Side-chain replacements in a minibinder against a C2 domain

A tryptophan on a β-strand is the most distinctive residue of this site on a C2 domain-containing protein from Cupressales. Leucines and polar residues share the strands with it, and an aspartate-rich loop lies nearby. The binder is a helical protein of 86 residues. All structures and binding changes described here are computed, and none is measured in the laboratory.

Target sequence: MSKCVKVKVVKGNNLVVRDFFSRSSDPYVLLKLGPNLGSTRVVDKNLNPVWDEEFRFPITDFNRCSSLQLQVWDKDTVFGIDCLDPDDYMGEAVIDLKPLVKGDGFPAQGKVVLYASEGNCLFKDSVIVEHAEGKRVQDVCLRLRNVKSGLLYLQLEWTL

Starting binder: NEEERRESLEWAAAALFFRFLDDGGSEQEVVAARIRRYFKSEEELDFLLEEADQMYENNRLPGDSREIYEKMRRVVQEVKRELEAQ

Predicted structure:
């Protein structure tokens, strides 16, 4: 069995409204790493949802695709807006998992800092911490793209 | 462009599949209507079938997911037949 990266989808914050009447949304998160897909449950009528759901993704094709792709969707539409319509889409983000999985040469403190920039989805700097037994943990806050607002919080884990 | 459309179809297929599983396959006409609205050709409907097959085989799914997955395939095939009849 190939090793898996563990992804916890913790929460969203300040997500966009897609339900006009309720002034809210019923968000869920779709995840993709290469050919592997996952979905959180739906959190009804909440723009700051807490999912706390874990996913394990094999890394069998990691050299071809090391980017974790995420999209946030609204469950249903109102006034004829189809929930599968691009307009029901609540944003997307991507994070490269190579520093977590393939990184080497961690400094004496066991930390590597990934800086937020215009070239990535990080809303704030993300730190990879290496613990005993080669366990690496990374807390991530992503700015959702192609929407006016929204943050997505993840926790990533990899064991050497 | 075509690459952007294909990526959108992958995500739409995932959304349809996981939401259909979540409702236990009970909203077949709602799902059919959404498929008709979003998937516009026989080629795109064939892609939806392929994605559903991959998701069923590649993902850890709820206990009775086979029956629900087979329901989804039947819904997609019905939409495809309707399109062919036009």
């Amino acid at each position: 069995m190939s090793k898996c990266v563990k992804v916890k989808v913790v929460k969203g914050n300040n997500l966009v409204v897609r339900d006009f009447f309720s002034r809210s949304s019923d968000p869920y998160v779709l995840l993709k790493l290469g050919p592997n897909l996952g979905s959180t449950r739906v959190v009804d009528k909440n723009l700051n949802p807490v999912w706390d759901e874990e996913f394990r993704f094999p890394i069998t094709d990691f050299n071809r695709c090391s980017s974790l792709q995420l999209q946030v969707w609204d469950k249903d539409t109102v006034f004829g807006i189809d929930c599968l319509d691009p307009d029901d889409y609540m944003g997307e983000a991507v994070i490269d998992l190579k520093p977590l999985v393939k990184g080497d040469g961690f400094p004496a403190q066991g930390k590597v800092v990934l800086y937020a920039s215009e070239g990535n989805c990080l809303f704030k700097d993300s730190v990879i911490v290496e613990h005993a037994e080669g366990k690496r943990v990374q807390d991530v806050c992503l700015r959702l793209r192609n929407v006016k607002s929204g943050l997505l919080y993840l926790q990533l884990e990899w064991t050497l | 462009n075509e690459e952007e459309r294909r990526e959108s179809l992958e995500w739409a297929a995932a959304a349809l599949f996981f939401r259909f599983l979540d409702d236990g396959g009970s909203e077949q006409e709602v799902v059919a209507a959404r498929i008709r609205r979003y998937f516009k050709s026989e080629e795109e409907l064939d892609f939806l079938l392929e994605e559903a097959d991959q998701m069923y085989e590649n993902n850890r799914l709820p206990g009775d997911s086979r029956e629900i997955y087979e329901k989804m395939r039947r819904v997609v095939q019905e939409v495809k037949r309707e399109l062919e009849a036009q």

At the start, binder helix 1 lies against the target's strands, where its Glu10 forms a salt bridge with target Lys32 and its Arg19 hydrogen-bonds to target Ser39. Helix 2 meets the acidic loop, and helix 3 touches target Leu37. Each variant is built on the running best and compared with it.

Variant 1. Ala14Ile replaces a small helix 1 residue that rests against target Leu30 and Leu37. Predicted affinity goes up. Ile14 touches the same leucines, and its larger hydrophobic side chain probably fills the space beside them better. The binder shifts, bringing its Ala15 onto target Trp73 and its Asn59 onto target Leu37, while helix 2 loses contacts with target Asp82 and Leu84. This variant becomes the running best.

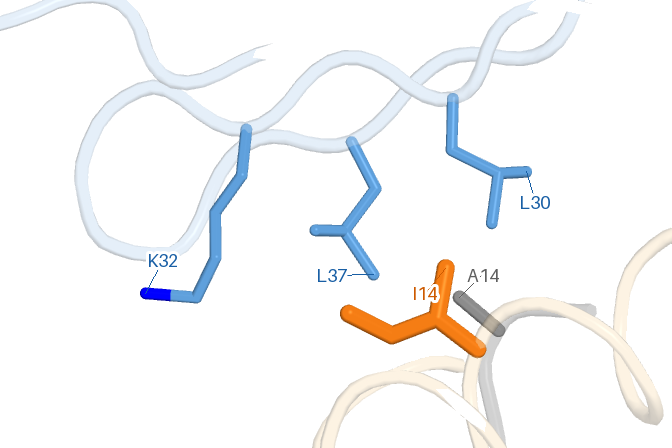
Ala14Ile beside target Leu30, Lys32 and Leu37, with the old side chain gray, the new one orange and target residues blue. Only one of the repeated predictions is pictured each time, with dashes for its possible hydrogen bonds; some don't hold up in repeat predictions, and the text doesn't count them.

Variant 2. Ala15Tyr enlarges the helix 1 residue that now sits against target Trp73. Compared with the running best, the variant is predicted to bind far more weakly. Tyr15 reaches target Tyr28 as well as Trp73, but the ring may be too bulky for the helix to sit closely on the strands.

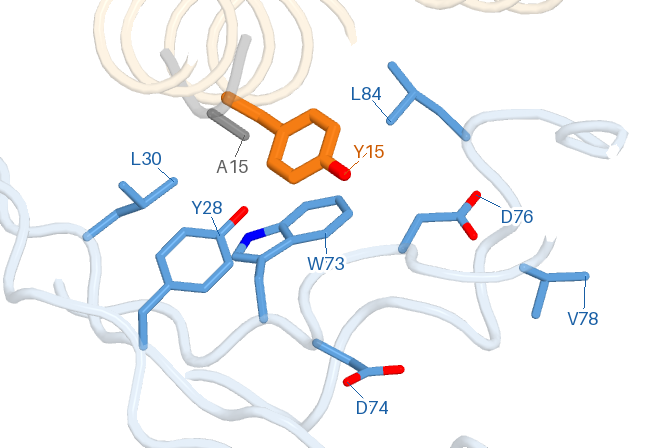
Ala15Tyr with target Tyr28, Leu30 and Trp73.

Variant 3. Leu16Phe and Phe18Ala in helix 1 are combined with Asn58Gly in helix 3. Phe18 covers target Leu37, Gly38 and Ser39, Asn58 grazes target Pro35, and Leu16 no longer has a stable contact. With these replacements, the binder is expected to bind much less tightly. No reliable binding arrangement emerges. Removal of the Phe18 ring is a plausible cause, although the three effects cannot be separated.

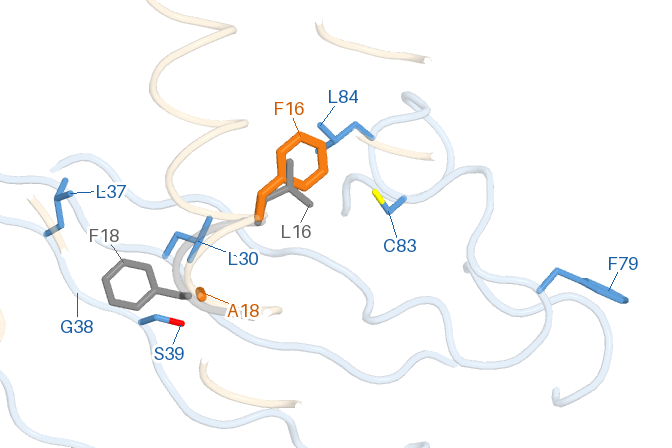
Phe18Ala and Leu16Phe with target Leu30, Leu37, Gly38, Ser39 and Leu84.

Variant 4. Phe18Ile alone substitutes a branched aliphatic side chain for the ring over target Leu37, Gly38 and Ser39. Predicted affinity falls sharply. Ile18 touches target Leu30 and Ser39 but loses Leu37 and Gly38. Glycine leaves the strand's backbone exposed, and a flat ring probably covers such a surface better than isoleucine can.

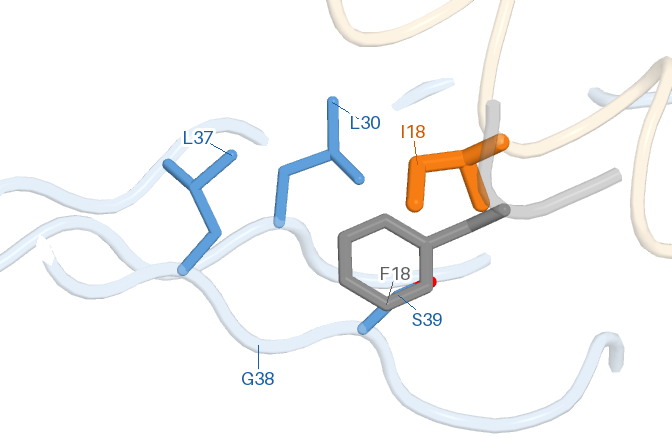
Phe18Ile with target Leu30, Leu37, Gly38 and Ser39.

Variant 5. Ile14Lys, Leu16Gln and Met55Ser make three hydrophobic positions polar. Ile14 contacts target Leu30 and Leu37, Met55 in helix 3 also contacts Leu37, and Leu16 has no regular partner. The variant is modelled as a far weaker binder than the running best. Its position on the target becomes uncertain, possibly because the leucines lose their nonpolar partners, though no single replacement can be blamed.

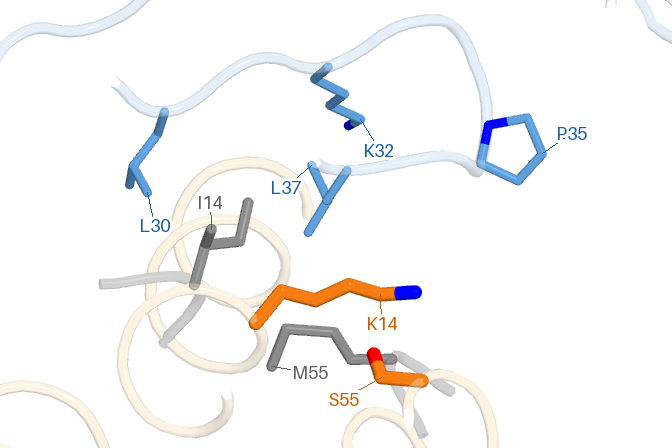
Ile14Lys and Met55Ser with target Leu30, Pro35 and Leu37.

Variant 6. Arg34Lys and Tyr38Arg in helix 2 accompany Arg73Ile in helix 4. Binder Arg34 brushes target Lys75 and Asp76, Tyr38 brushes target Asp87, and Arg73 makes no consistent contact. The binder is expected to bind about as tightly as before. Lys34 lightly touches target Asp76 and Asp88, Arg38 lightly touches target Trp73 and Pro86, and Ile73 remains unengaged. Exchanging such marginal contacts appears to matter little, and the running best is unchanged.

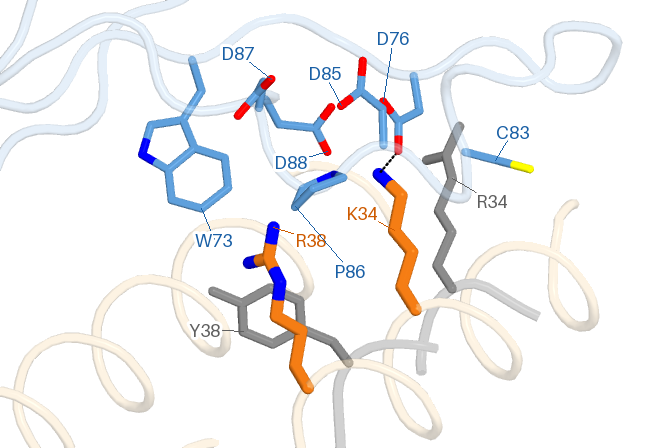
Arg34Lys and Tyr38Arg with target Trp73, Asp76, Pro86, Asp87 and Asp88.

Variant 7. Arg37Lys keeps the positive charge at a helix 2 position that currently has no persistent target contact. Predicted affinity stays about the same. Lys37 forms salt bridges with target Asp76 and Asp88 and lies against Pro86. Exposed charge pairs compete with water, which may explain why they add so little. The replacement is not retained.

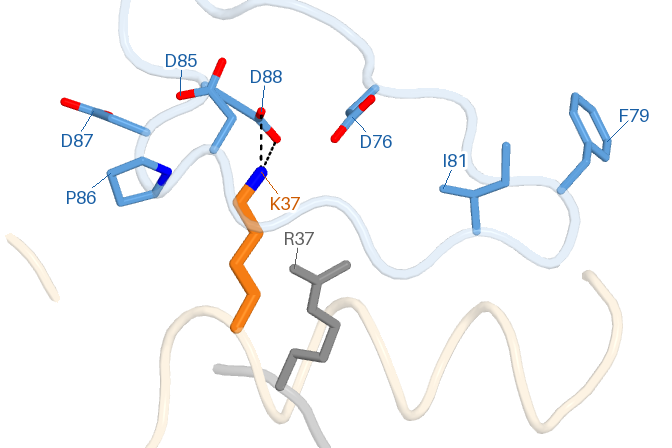
Arg37Lys with target Asp76, Pro86 and Asp88.

Variant 8. Ala15Tyr, at the contact with target Trp73, is paired with Leu61Phe, at a binder loop position with no stable target contact. The variant is predicted to bind more weakly than the running best. The binder shifts, and Tyr15 meets target Asp87, hydrogen-bonding to its backbone. Binder Glu10 loses its salt bridge, and Ile14 trades target Leu30 for Lys32, which suggests that the tyrosine displaces helix 1. The loss is smaller than with Ala15Tyr alone, although Phe61 forms no contact that would explain this.

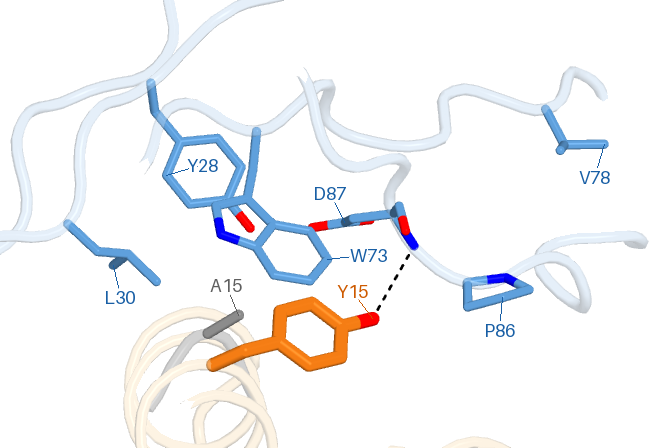
Ala15Tyr with target Tyr28, Leu30, Trp73 and Asp87.

Variant 9. Leu16Ile and Asp23Glu are conservative replacements in helix 1, at positions that do not consistently touch the target. With this pair, the binder is expected to bind more tightly. Neither new side chain gains a stable contact, so the contacts do not explain the improvement, and neither replacement can be credited alone. Both enter the running best.

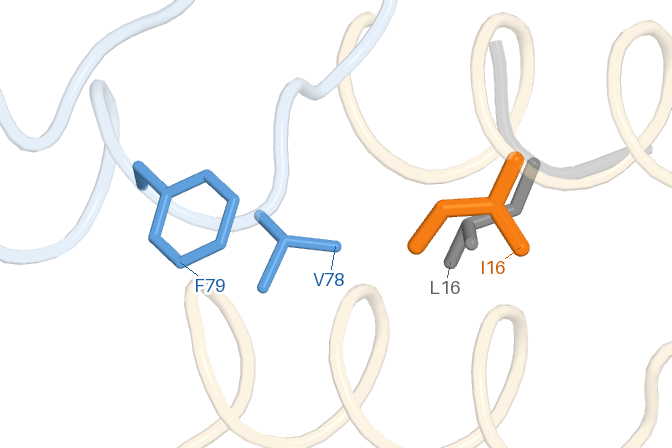
Leu16Ile with target Val78 and Phe79.

Variant 10. Trp11Gln removes the helix 1 indole that lies across target Leu30, Lys32, Gln69 and Gln71. It comes with Asn59Trp, at a loop residue that touches target Leu37 and hydrogen-bonds to the backbone of Pro35 and Leu37. Predicted affinity drops steeply, and the complex can no longer be modelled with confidence. Either the loss of the broad ring or the disruption of the hydrogen bonds could be responsible.

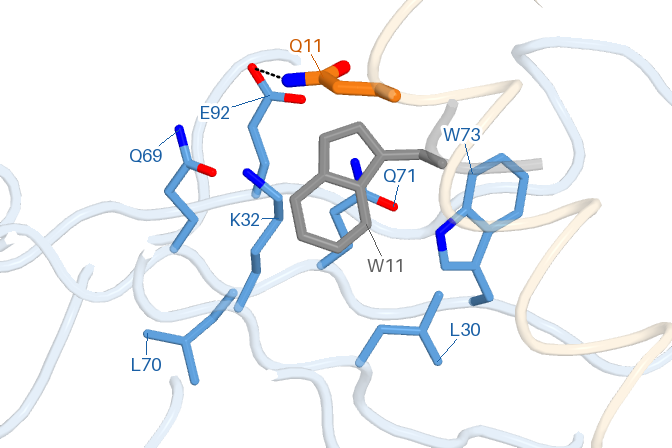
Trp11Gln with target Leu30, Lys32, Gln69 and Gln71.

Variant 11. Tyr38Leu alters a helix 2 residue that, in the current running best, rests on target Trp73 and hydrogen-bonds to Asp88. In this comparison, the variant is the weaker predicted binder. Leu38 holds no target contact, and binder Asn59 loses its hydrogen bond to target Pro35. A shorter, wholly nonpolar side chain seems poorly suited to the edge of the acidic loop.

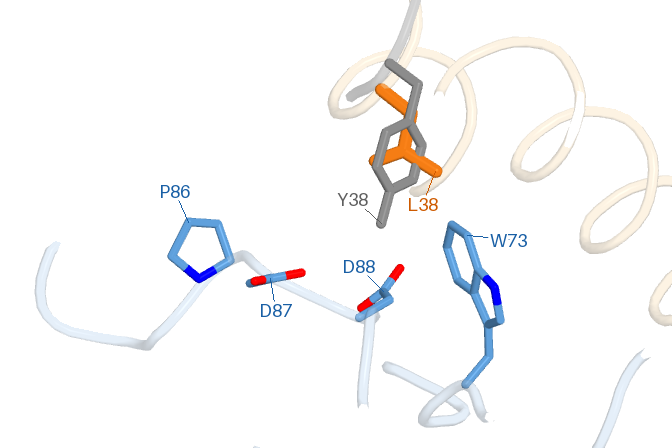
Tyr38Leu with target Trp73, Pro86, Asp87 and Asp88.

Variant 12. Ala15Lys puts a long, charged side chain where alanine meets target Trp73. With Ala15Lys, the binder is expected to bind far less tightly. Lys15 touches target Leu30 and Trp73, but the binder moves. Its Arg37 and Tyr38 lose their bonds to target Asp88, and Tyr38 also leaves Trp73. Together with the tyrosine results, this suggests that position 15 has little room to spare.

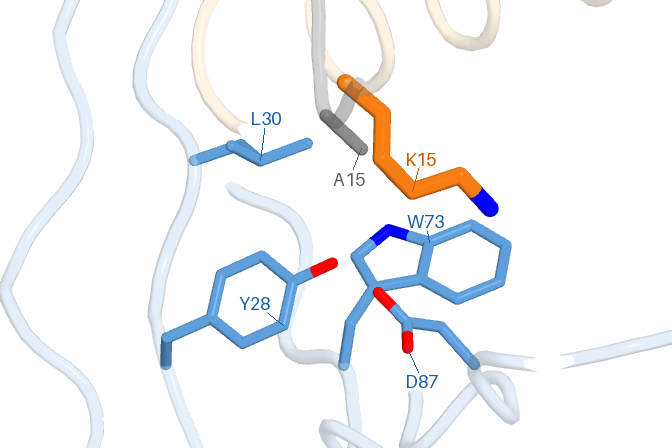
Ala15Lys with target Tyr28, Leu30, Trp73 and Asp87.

Variant 13. Trp11His places a smaller, more polar ring at the contact with target Leu30, Lys32, Gln69 and Gln71. Predicted affinity is greatly reduced, and no dependable arrangement of the complex is found. This single replacement shows the model's sensitivity to position 11. Histidine, like glutamine, probably offers too little nonpolar surface to span these residues.

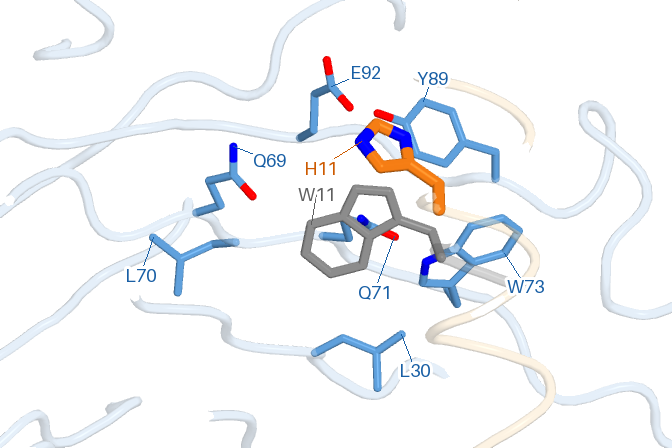
Trp11His with target Leu30, Gln69, Leu70 and Gln71.

Variant 14. Arg37Lys and Tyr38Leu are combined in helix 2. Arg37 now lies on target Pro86, hydrogen-bonds to the backbone of Asp85 and Pro86, and pairs with Asp88, while Tyr38 contacts target Trp73 and Asp88. The variant is predicted to bind much more weakly than the running best. Lys37 turns to target Cys83 and its backbone, and Leu38 has no stable partner. Binder Arg19 gains a hydrogen bond to the backbone of target Thr40, but Asn59 loses its bond to Pro35. The drop exceeds that for Tyr38Leu alone, so Arg37 may matter more when its neighbor is leucine.

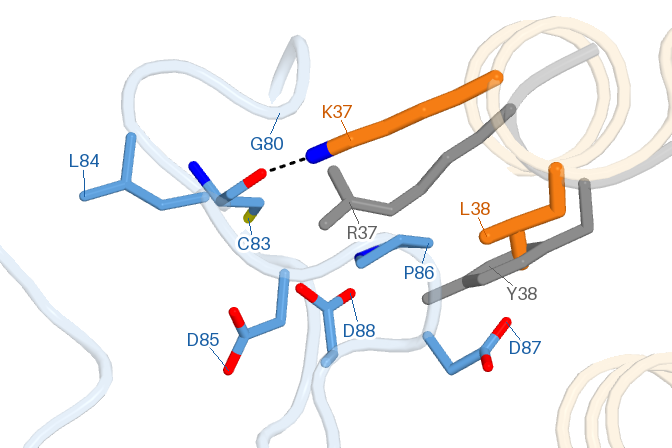
Arg37Lys and Tyr38Leu with target Cys83, Asp85, Pro86 and Asp88.

Variant 15. Arg37Tyr introduces an uncharged ring at the helix 2 position that engages target Asp85, Pro86 and Asp88. The binder is expected to bind roughly as tightly as the running best. Tyr37 keeps only the Pro86 contact, and binder Tyr38 moves its hydrogen bond from target Asp88 to the backbone of Asp87. The salt bridge appears dispensable here, and the replacement is not carried forward.

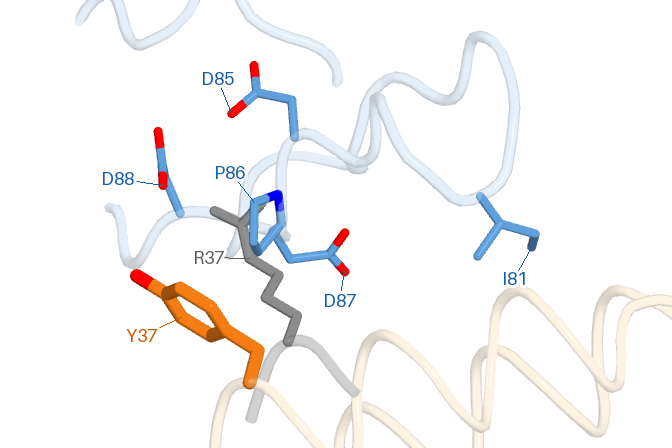
Arg37Tyr with target Asp85, Pro86, Asp87 and Asp88.

Variant 16. Phe18His changes the ring covering target Leu30, Leu37, Gly38 and Ser39, and Asn59Phe replaces the amide bonded to the backbone of target Pro35 and Leu37. Predicted affinity goes down markedly, and the binder's placement becomes unreliable. Histidine is more polar than phenylalanine, and Phe59 cannot form side-chain hydrogen bonds. Either could account for the result.

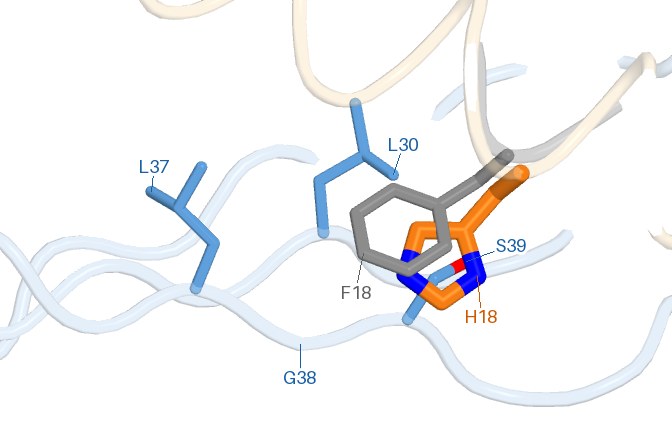
Phe18His with target Leu30, Leu37, Gly38 and Ser39.

Variant 17. Arg37Lys, Tyr38Arg and Leu61Phe are made together. Arg37 engages target Asp85, Pro86 and Asp88, Tyr38 contacts target Trp73 and Asp88, and Leu61 has no regular partner. Against the running best, the variant is predicted to bind more tightly. Lys37 and Phe61 make no persistent contact and Arg38 only skims target Pro86, so direct contacts do not account for the gain. Added positive charge near the acidic loop or altered packing within the binder might contribute. All three replacements enter the running best, with their individual effects unresolved.

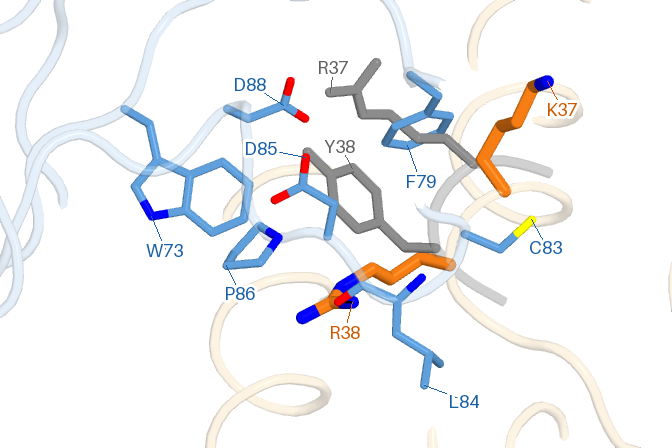
Arg37Lys and Tyr38Arg with target Trp73, Asp85, Pro86 and Asp88.

Variant 18. Ala15Tyr is combined with Arg34Lys in helix 2. Ala15 rests on target Trp73, and Arg34 has no stable contact. With these replacements, the binder is expected to bind much less tightly. Tyr15 touches target Tyr28 and Trp73, and Lys34 forms a salt bridge with target Asp76. However, binder Glu10 loses its salt bridge, and Ile14 moves from target Leu30 to Lys32. Crowding at position 15 is the likely cause, given the similar loss with Ala15Tyr alone.

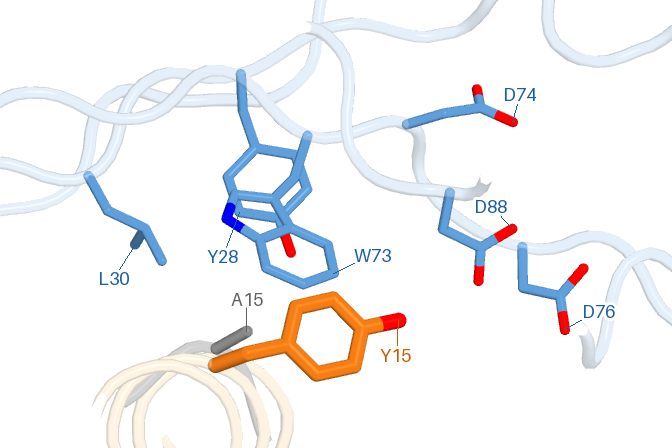
Ala15Tyr with target Tyr28, Leu30, Trp73 and Asp76.

The best design overall is variant 17, which carries Ala14Ile, Leu16Ile, Asp23Glu, Arg37Lys, Tyr38Arg and Leu61Phe. It is predicted to bind far more tightly than the starting binder, and its interface is modelled with confidence.

Final binder: NEEERRESLEWAAIAIFFRFLDEGGSEQEVVAARIRKRFKSEEELDFLLEEADQMYENNRFPGDSREIYEKMRRVVQEVKRELEAQ

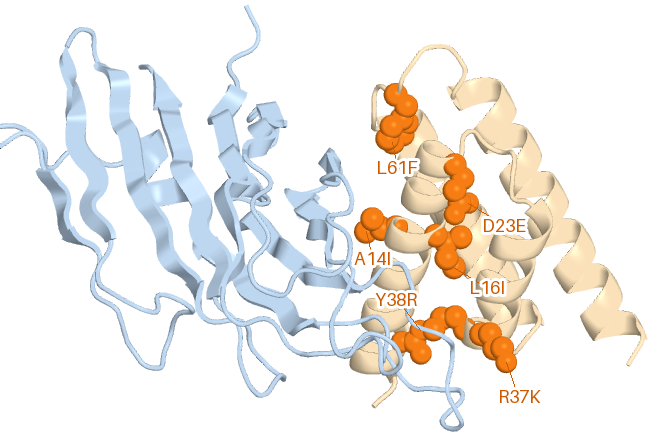
The final complex, with the target pale blue, the binder pale orange and the side chains that differ from the start as orange spheres.

For this target, the predictions favor a closely fitted helix 1 over the strand surface around target Leu30 and Leu37. On the binder, they favor a broad tryptophan ring at position 11, isoleucine over alanine at 14, a small alanine against target Trp73 at 15, and a flat, nonpolar phenylalanine over target Gly38 at 18.

Around this core, binder Glu10 pairs with target Lys32, and Arg19 contacts target Tyr28 and Ser39. Binder Met55 and Asn58 rest on target Leu37 and Pro35, respectively, and Asn59 hydrogen-bonds to the backbone of both. None of these supporting positions is tested alone. Helix 2 tolerates several polar or charged side chains near the acidic loop, and added salt bridges there bring no clear predicted gain.

The predictions disfavor smaller or more polar residues at binder positions 11 and 18, larger ones at 15, and leucine at 38. Combinations that make positions 14 and 55 polar, or put an aromatic ring at 59, also fare poorly, although those replacements are not isolated.